# Shaping a nanobody against ribosome-binding factor A

How can a binder grip a surface rich in arginine and lysine? Their charged tips favor water or an acidic partner, while their hydrocarbon stems can lie against nonpolar groups. This site on ribosome-binding factor A from Candidatus Taylorbacteria mixes such residues with an aromatic ring and strand backbone.

Target sequence: MNSKVEETKKKNDKIAAIVSVAASEFFKRESDRTSMITVTRTEIKDRSKKALIYITVFPEDKEETALSFTKRKRTELHNYLINETGLVMVPFVDIEIDIGEKNRQKIEAIKLDIK

Starting nanobody: QVQLQESGGGLVQAGDSLRLSCAASGRTFDTQAMGWFRQAPGKEREFVAGITLRSGSTHYADFVKGRFTISRDNVKNTVYLQMNSLKPEDTAVYYCAASYYDDGLDFAEQYAYWGQGTQVTVSS

Predicted complex (target, then binder):
């Protein structure tokens, strides 16, 4: 296995963890009381220039509003990362709904209802 | 890391035209959109027009009603706002802004960089 590939993955995993924690804190501060926004994972892209932050939203009927809110805050979140993390090169963030986790949660809810 | 310099403002009469320019310099490669906002005294800053730099898609505020046209010159890293049929209510400081994102062009909070503004005054 190529050790350069392992070093890049380790670096990206560290950046993703830093971004996920900071984004979670940022959304908790900036969110209103009408929905809960949960950061589930972050994917680092474009040679660490971009970070795609995945979220789930509760209740589900607030999902579109919450996604719109977080997208409107992307520049503020980038500045928050500059000011509150030790990242040398702060990635530009974007936000998406974590469809995989949303589907996983739906499957678990169905299992709990089946007796 | 991106500097924006507006020019082209001034004093004109109702019905006249003006062309505003905004030159971007610095690390402009990651910039995806530019826009124009305006602010009259005692009022909130409002969106005028925006353009995506790669695709050239344009967006206009409703009050524009075809009187203004935004355009770009990617070689010069410059956007323009052609303002025709000017009215006294167009009097404001006009600001150029740049964003890392090519959506949400009408939302001021999304723009990371702002120029110093250029005054446009339209007399009756």
């Amino acid at each position: 296995m190529n050790s350069k590939v392992e070093e890049t993955k380790k670096k990206n995993d560290k950046i993703a963890a830093i971004v996920s924690v900071a984004a979670s804190e940022f959304f908790k501060r900036e969110s209103d009381r009408t929905s809960m926004i949960t950061v589930t994972r972050t994917e680092i892209k474009d040679r660490s220039k971009k970070a795609l932050i995945y979220i789930t939203v509760f209740p589900e009927d607030k999902e579109e509003t919450a996604l719109s809110f977080t997208k409107r805050k992307r520049t503020e979140l980038h500045n928050y990362l500059i000011n509150e993390t030790g990242l040398v090169m702060v990635p530009f963030v974007d936000i998406e709904i974590d469809i995989g986790e949303k589907n996983r949660q739906k499957i678990e809810a169905i299992k709990l209802d089946i007796k | 890391q991106v500097q924006l310099q507006e020019s082209g403002g001034g004093l004109v009469q109702a019905g006249d035209s003006l062309r505003l320019s905004c030159a971007a310099s610095g690390r402009t490669f990651d910039t995806q959109a530019m826009g124009w906002f305006r602010q009259a005294p005692g009022k909130e800053r409002e969106f005028v027009a925006g353009i995506t730099l790669r695709s050239g898609s344009t967006h206009y505020a409703d009050f524009v009603k075809g009187r203004f046209t935004i355009s770009r010159d990617n070689v010069k890293n410059t956007v323009y706002l052609q303002m025709n049929s000017l009215k006294p209510e167009d009097t404001a400081v006009y600001y150029c802004a740049a964003s890392y994102y090519d959506d949400g062009l009408d939302f001021a909070e999304q723009y990371a960089y702002w120029g110093q503004g250029t005054q446009v005054t339209v007399s009756s």

All structures here are computer models, and every binding outcome is a prediction drawn from them, not a measurement. Residues are numbered sequentially along each chain, without an antibody numbering scheme.

The site spans the target's helical Lys71, Arg72, Arg74, Thr75, His78 and Asn79 and its strand residues Lys49, Phe92 and Val93. The nanobody approaches through its CDR3 loop, with Asp30 contributing from CDR1. Each step alters the parent, meaning the best nanobody so far.

## The CDR3 tyrosine pair

Problem: Binder Tyr100 rests against target Phe92. Its neighbor Tyr101 contacts target Arg74 and Val93 and hydrogen-bonds to the Val93 backbone. What does Y100Q/Y101F do?

Solution: It is expected to reduce affinity sharply, and no reliable pose emerges. A ring disappears at 100 and a hydroxyl at 101, but their effects cannot be separated.

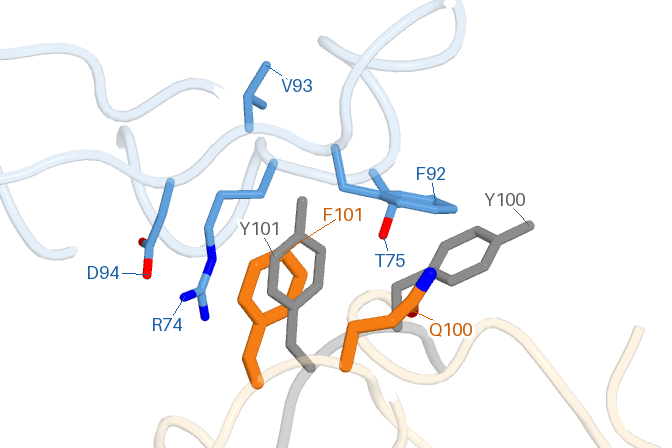
Y100Q/Y101F near target Arg74, Phe92 and Val93, with old side chains gray, new ones orange and target residues blue. The close-ups each come from a single predicted structure, whose polar contacts are dashed; the text follows the consensus of the predictions, so the two can differ.

Problem: Y100F/Y101L makes both of those contacts with the target nonpolar. How does it compare?

Solution: This is expected to be a much weaker binder, again with an uncertain pose. Leucine offers neither a flat face nor a hydrogen-bonding group, which may matter, though both positions change.

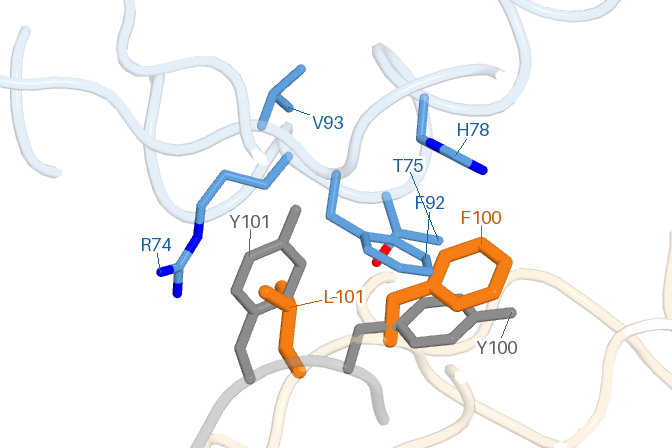
Y100F/Y101L beside target Arg74, His78, Phe92 and Val93.

## The edges of the interface

Problem: Binder Glu109 only grazes target Arg72, Thr75 and Glu76. What follows from E109Y?

Solution: The variant is inferior by the score. Tyr109 merely brushes Thr75, so the substitution probably gives up a useful charge near Arg72 without gaining packing.

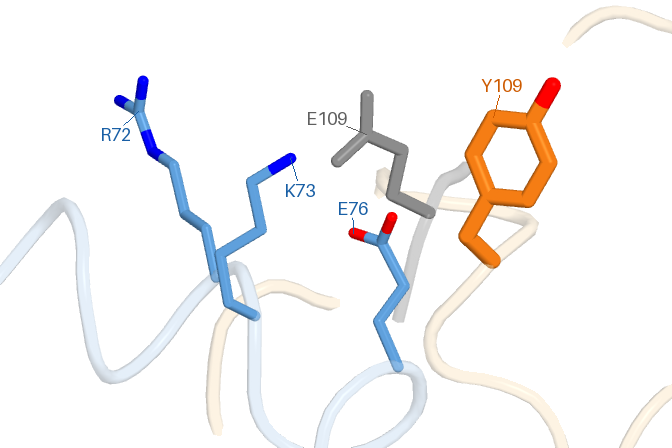
E109Y with target Arg72, Lys73 and Glu76.

Problem: Binder Asp30 lies against target Phe92, while binder Gln110 hydrogen-bonds to target Arg74 and, through its backbone, to Thr75. How does D30L/Q110N fare?

Solution: The pair is expected to reduce affinity. Leu30 only skims target Asp46, Lys49 and Phe92. Asn110 sits loosely by target Lys71, Arg72, Arg74 and Thr75, without either hydrogen bond. Asparagine may be too short, although Leu30 could share the blame.

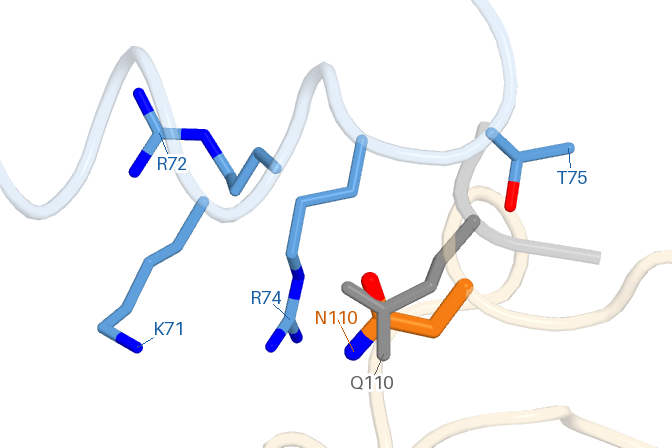
The Q110N substitution among target Lys71, Arg72, Arg74 and Thr75.

Problem: Binder Tyr111 makes only glancing contact with target Thr75. What happens with Y111S?

Solution: A weaker binder is expected. Ser111 still grazes Thr75, but the pose shifts. Binder Arg27, Phe107 and Gln110 gain contacts with target Phe92, Lys71 and Arg72 respectively, while Gln110 loses both hydrogen bonds. The tyrosine may help hold the loop in shape.

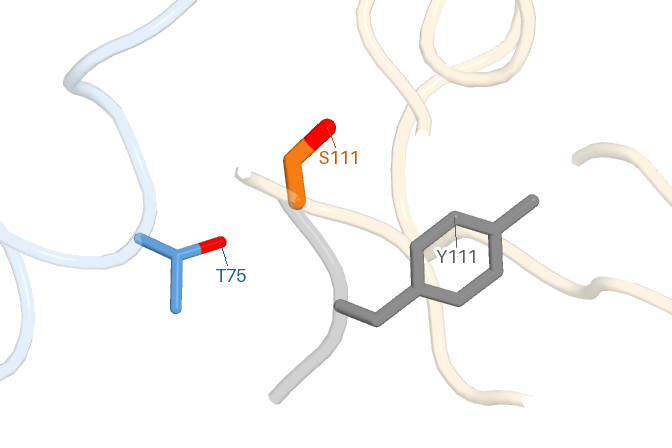
Y111S next to target Thr75.

## Around target Arg74 and Phe92

Problem: Y101E puts an acid in place of the binder ring that meets target Arg74 and Val93. What is the result?

Solution: Affinity is expected to fall steeply, and the model cannot place the nanobody with confidence. An opposite charge near arginine apparently cannot replace the ring's broad contact.

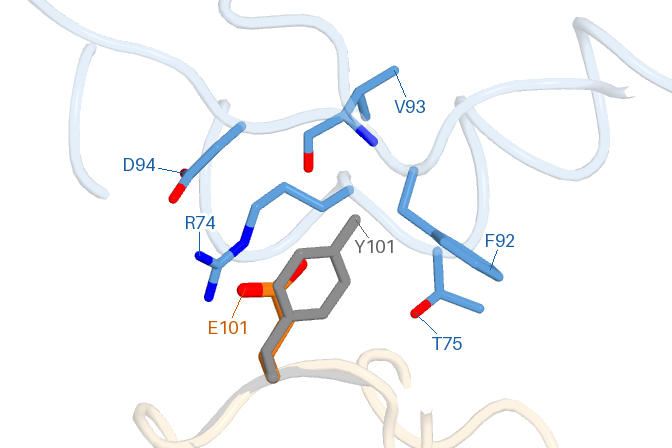
Y101E overlaid on the parent's pose, near target Arg74, Val93 and Asp94.

Problem: D30S shortens and neutralizes the CDR1 residue touching target Phe92. What is its effect?

Solution: It is far inferior by the score, with no dependable pose. The Phe92 contact alone does not explain so large a loss.

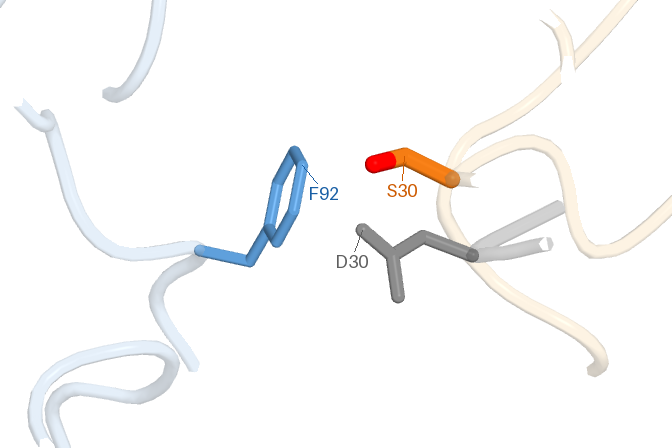
D30S beside target Phe92.

Problem: Y100N replaces the binder ring against target Phe92 with a small amide. How does it fare?

Solution: It is expected to leave affinity about unchanged, and the parent stays. Asn100 still meets Phe92, suggesting that this contact does not require a ring.

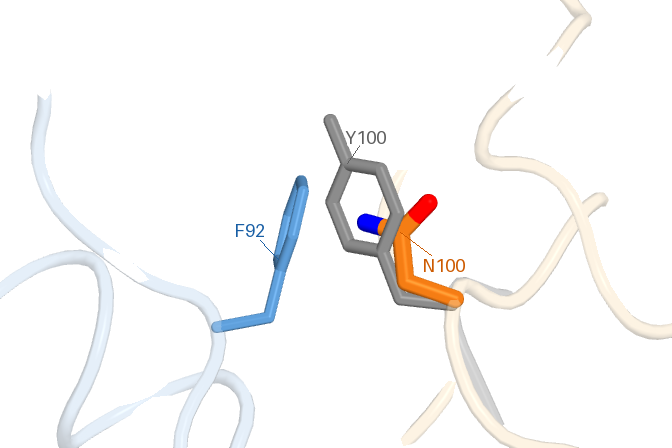
Y100N beside target Phe92.

Problem: Binder Asp103 forms a salt bridge with target Arg74. What does D103Y do?

Solution: The variant is expected to be a far weaker binder and has no trustworthy pose. Tyrosine can stack against arginine but cannot balance its charge, and its bulk may also interfere.

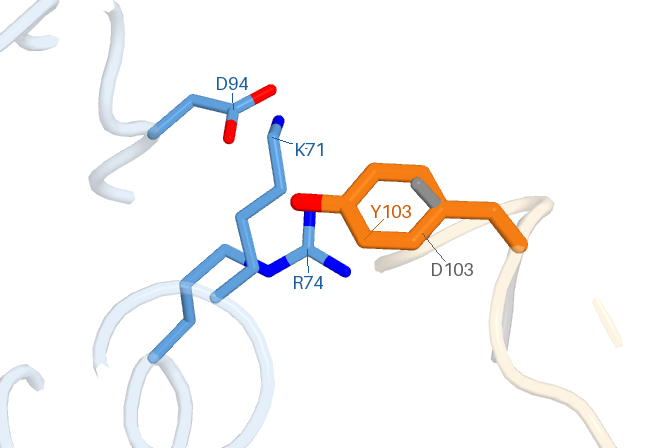
D103Y superimposed on the parent's pose, with target Lys71, Arg74 and Asp94.

## CDR3 along the helical face

Problem: Y111T puts a branched side chain where the binder's tyrosine brushes target Thr75. How does it compare with the parent?

Solution: It is inferior by the score, and its pose is uncertain. Both small replacements at 111 fall short, consistent with a supporting role for the ring.

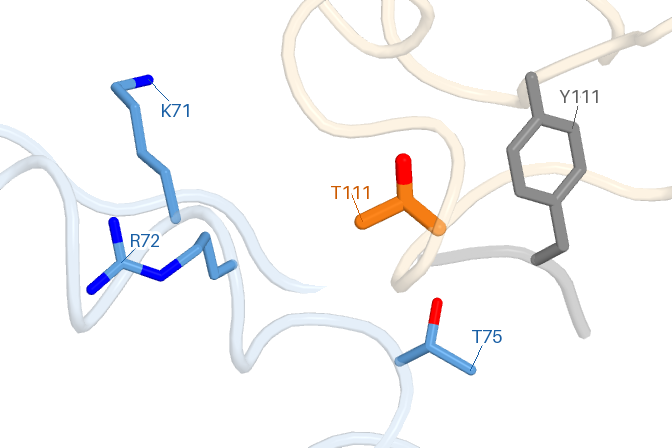
Y111T near target Lys71, Arg72 and Thr75.

Problem: Binder Gln110 hydrogen-bonds to target Arg74 and uses its backbone to bond to Thr75. What comes of Q110L?

Solution: It is expected to enhance affinity and becomes the parent. Leu110 loses the Arg74 hydrogen bond, keeps the one to Thr75 and nestles against target Arg72, as binder Glu109 now does too. Covering the arginine's stem plausibly repays more than an exposed hydrogen bond that competes with water.

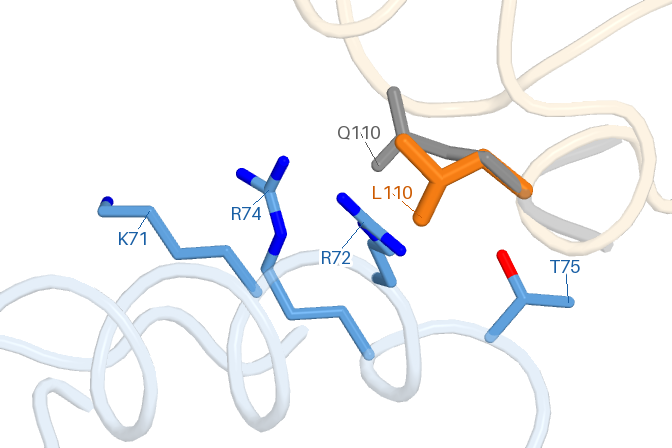
Q110L among target Lys71, Arg72, Arg74 and Thr75.

Problem: Binder Tyr101 contacts target Arg74 and Val93, bonding to the latter's backbone, and binder Phe107 leans on target Arg72. What does Y101F/F107Y bring?

Solution: A stronger binder is expected, and both substitutions join Leu110 in the parent. Phe101 gives up Val93 and lies against Arg74 and Thr75, while Tyr107 stays on Arg72. Both positions keep flat faces suited to arginine. Neither substitution can take sole credit, but Y101F, also present in the first step, is evidently tolerated in this setting.

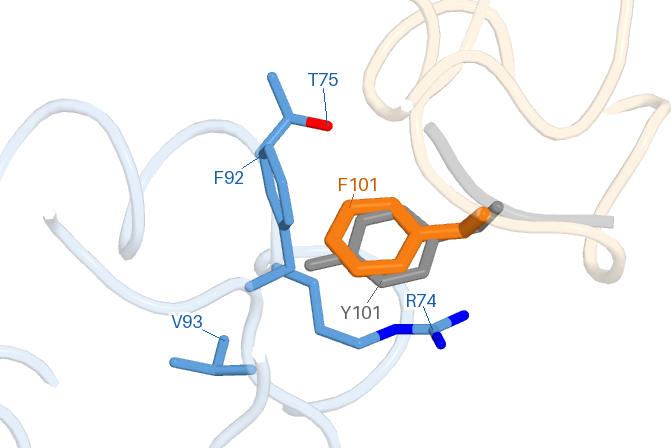
The Y101F substitution near target Arg74, Thr75, Phe92 and Val93.

Problem: Binder Leu110 now touches both target Arg72 and Arg74 and retains its backbone bond to Thr75. What about L110W?

Solution: It is expected to reduce affinity greatly, leaving no credible pose. The indole is probably too large for the space leucine occupies.

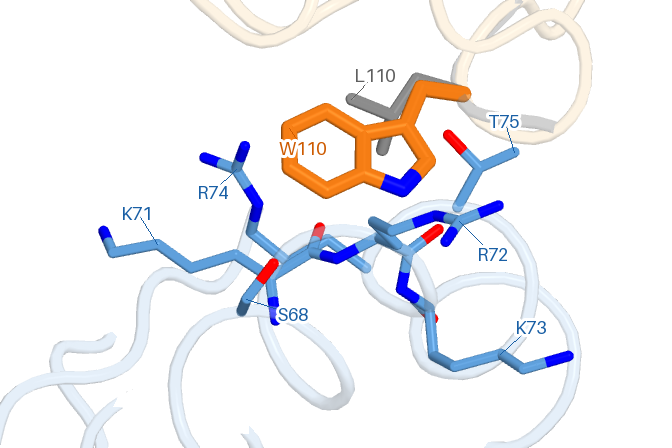
L110W laid onto the parent's pose, among target Lys71, Arg72, Arg74 and Thr75.

Problem: Binder Asp103 still pairs with target Arg74. How does D103Y behave in the present parent?

Solution: It is again far inferior by the score, without a settled pose. The altered packing nearby does not seem to compensate for losing the salt bridge.

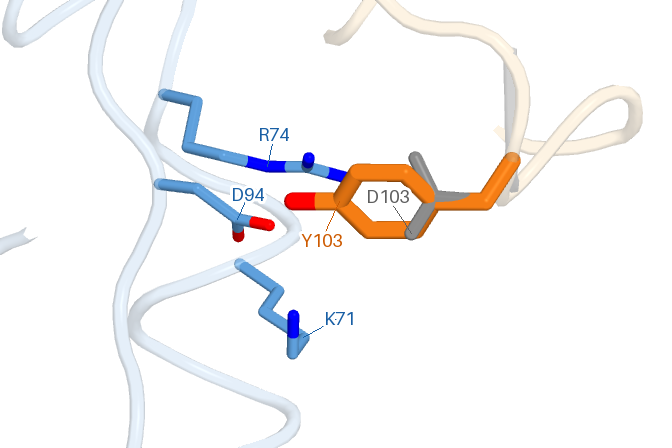
D103Y placed on the parent's pose, near target Lys71, Arg74 and Asp94.

Problem: Binder Tyr107 rests on target Arg72, and binder Leu110 contacts Arg72, Arg74 and Thr75. What does Y107M/L110P do?

Solution: A much weaker binder is expected, and its placement is unreliable. Methionine lacks the ring, while proline restricts the backbone and removes its NH group. Either could unsettle the loop.

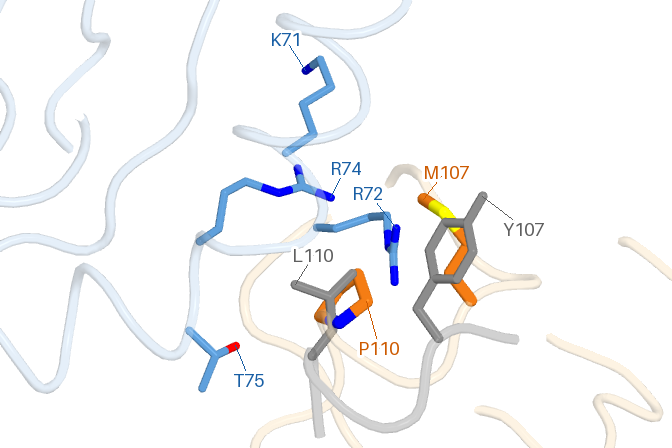
Y107M/L110P by target Lys71, Arg72, Arg74 and Thr75.

Problem: D103Q swaps the binder acid paired with target Arg74 for a neutral amide. What is the outcome?

Solution: Affinity is expected to drop heavily, and no convincing pose is found. Glutamine can hydrogen-bond and is smaller than tyrosine, so the lost charge is the likeliest common cause.

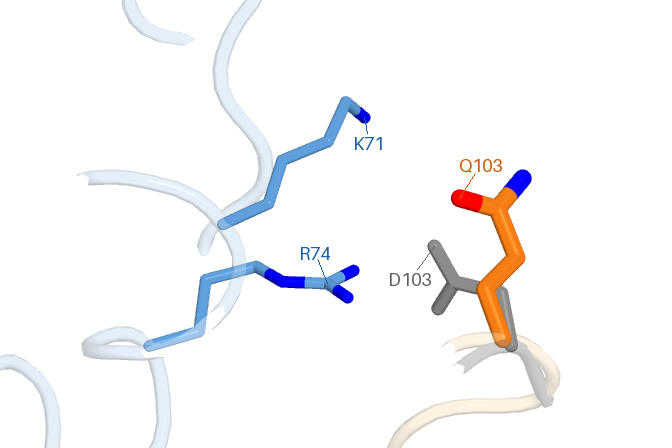
D103Q overlaid on the parent's pose, beside target Lys71 and Arg74.

Problem: Y107R/L110M puts long, flexible side chains at the two binder positions that share target Arg72. How does it fare?

Solution: The pair is far inferior by the score, with the pose in doubt. Arg107 may be repelled by this basic patch, and methionine may fit less snugly than leucine, but neither is tested alone.

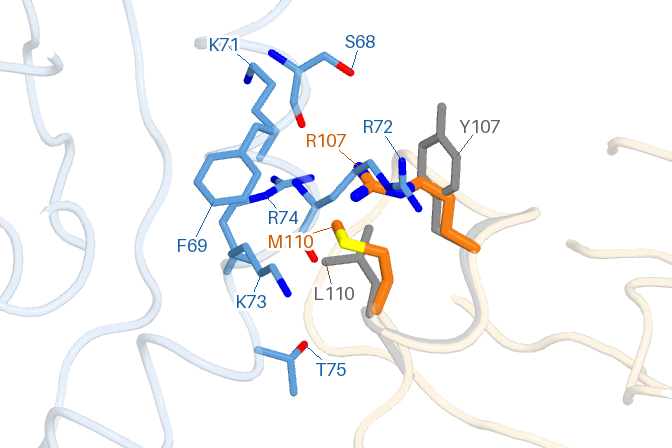
Y107R/L110M superimposed on the parent's pose, with target Lys71, Arg72, Arg74 and Thr75.

## Between helix and strand

Problem: Binder Tyr100 still rests against target Phe92. What does Y100W do?

Solution: It is expected to enhance affinity and is carried forward. Trp100 keeps Phe92 and also reaches target Thr75 and His78. Tyrosine and asparagine engage only Phe92 and perform alike, so the gain likely comes from spanning helix and strand.

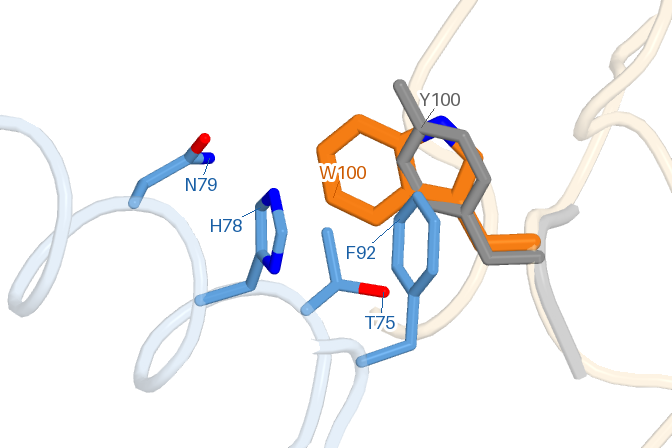
Y100W with target Thr75, His78, Asn79 and Phe92.

Problem: Binder Trp100 touches target Thr75, His78 and Phe92, and binder Tyr107 touches target Arg72. How does W100F/Y107I compare?

Solution: It is expected to be a weaker binder, so the parent stands. Phe100 reaches only Phe92, while Ile107 keeps contact with Arg72. The shorter reach at 100 is a plausible cause, though losing the ring at 107 may contribute.

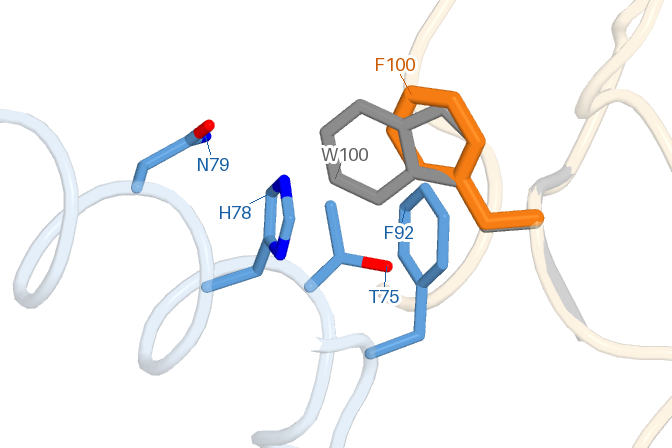
The W100F substitution near target Thr75, His78, Asn79 and Phe92.

## The whole interface

The best design carries Y100W/Y101F/F107Y/Q110L. It has a confidently modeled interface and is expected to be a far stronger binder than the starting nanobody.

Final nanobody: QVQLQESGGGLVQAGDSLRLSCAASGRTFDTQAMGWFRQAPGKEREFVAGITLRSGSTHYADFVKGRFTISRDNVKNTVYLQMNSLKPEDTAVYYCAASWFDDGLDYAELYAYWGQGTQVTVSS

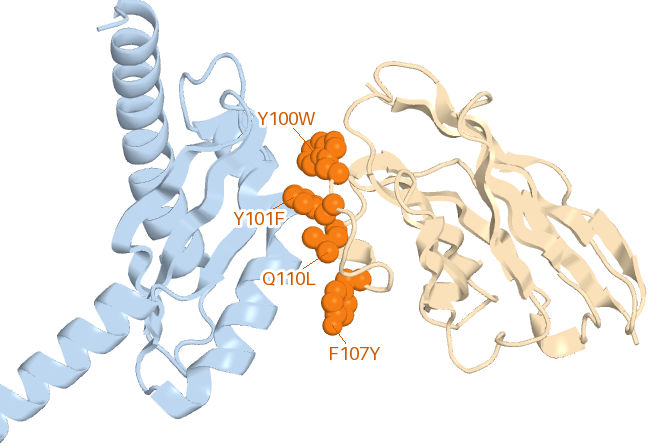
The final complex, with the target pale blue, the binder pale orange and side chains that differ from the start shown as orange spheres.

The predictions favor a binder that answers this target's arginines with both charge and packing. Target Arg74 wants the acidic Asp103 and a ring at binder position 101. Target Arg72 suits an aromatic residue at 107, with Glu109 alongside. Leucine at 110 touches both arginines while its backbone bonds to target Thr75, and tryptophan at 100 links target Thr75 and His78 to Phe92.

They also favor keeping binder Asp30 and Tyr111, despite their modest contacts. The changes to avoid are neutralizing Asp103, putting an acid at 101, placing tyrosine at 109 or tryptophan at 110, and shrinking 30 or 111. Leucine at 101, nonaromatic residues at 107, and asparagine, proline or methionine at 110 look unfavorable too, though that evidence comes only from paired substitutions.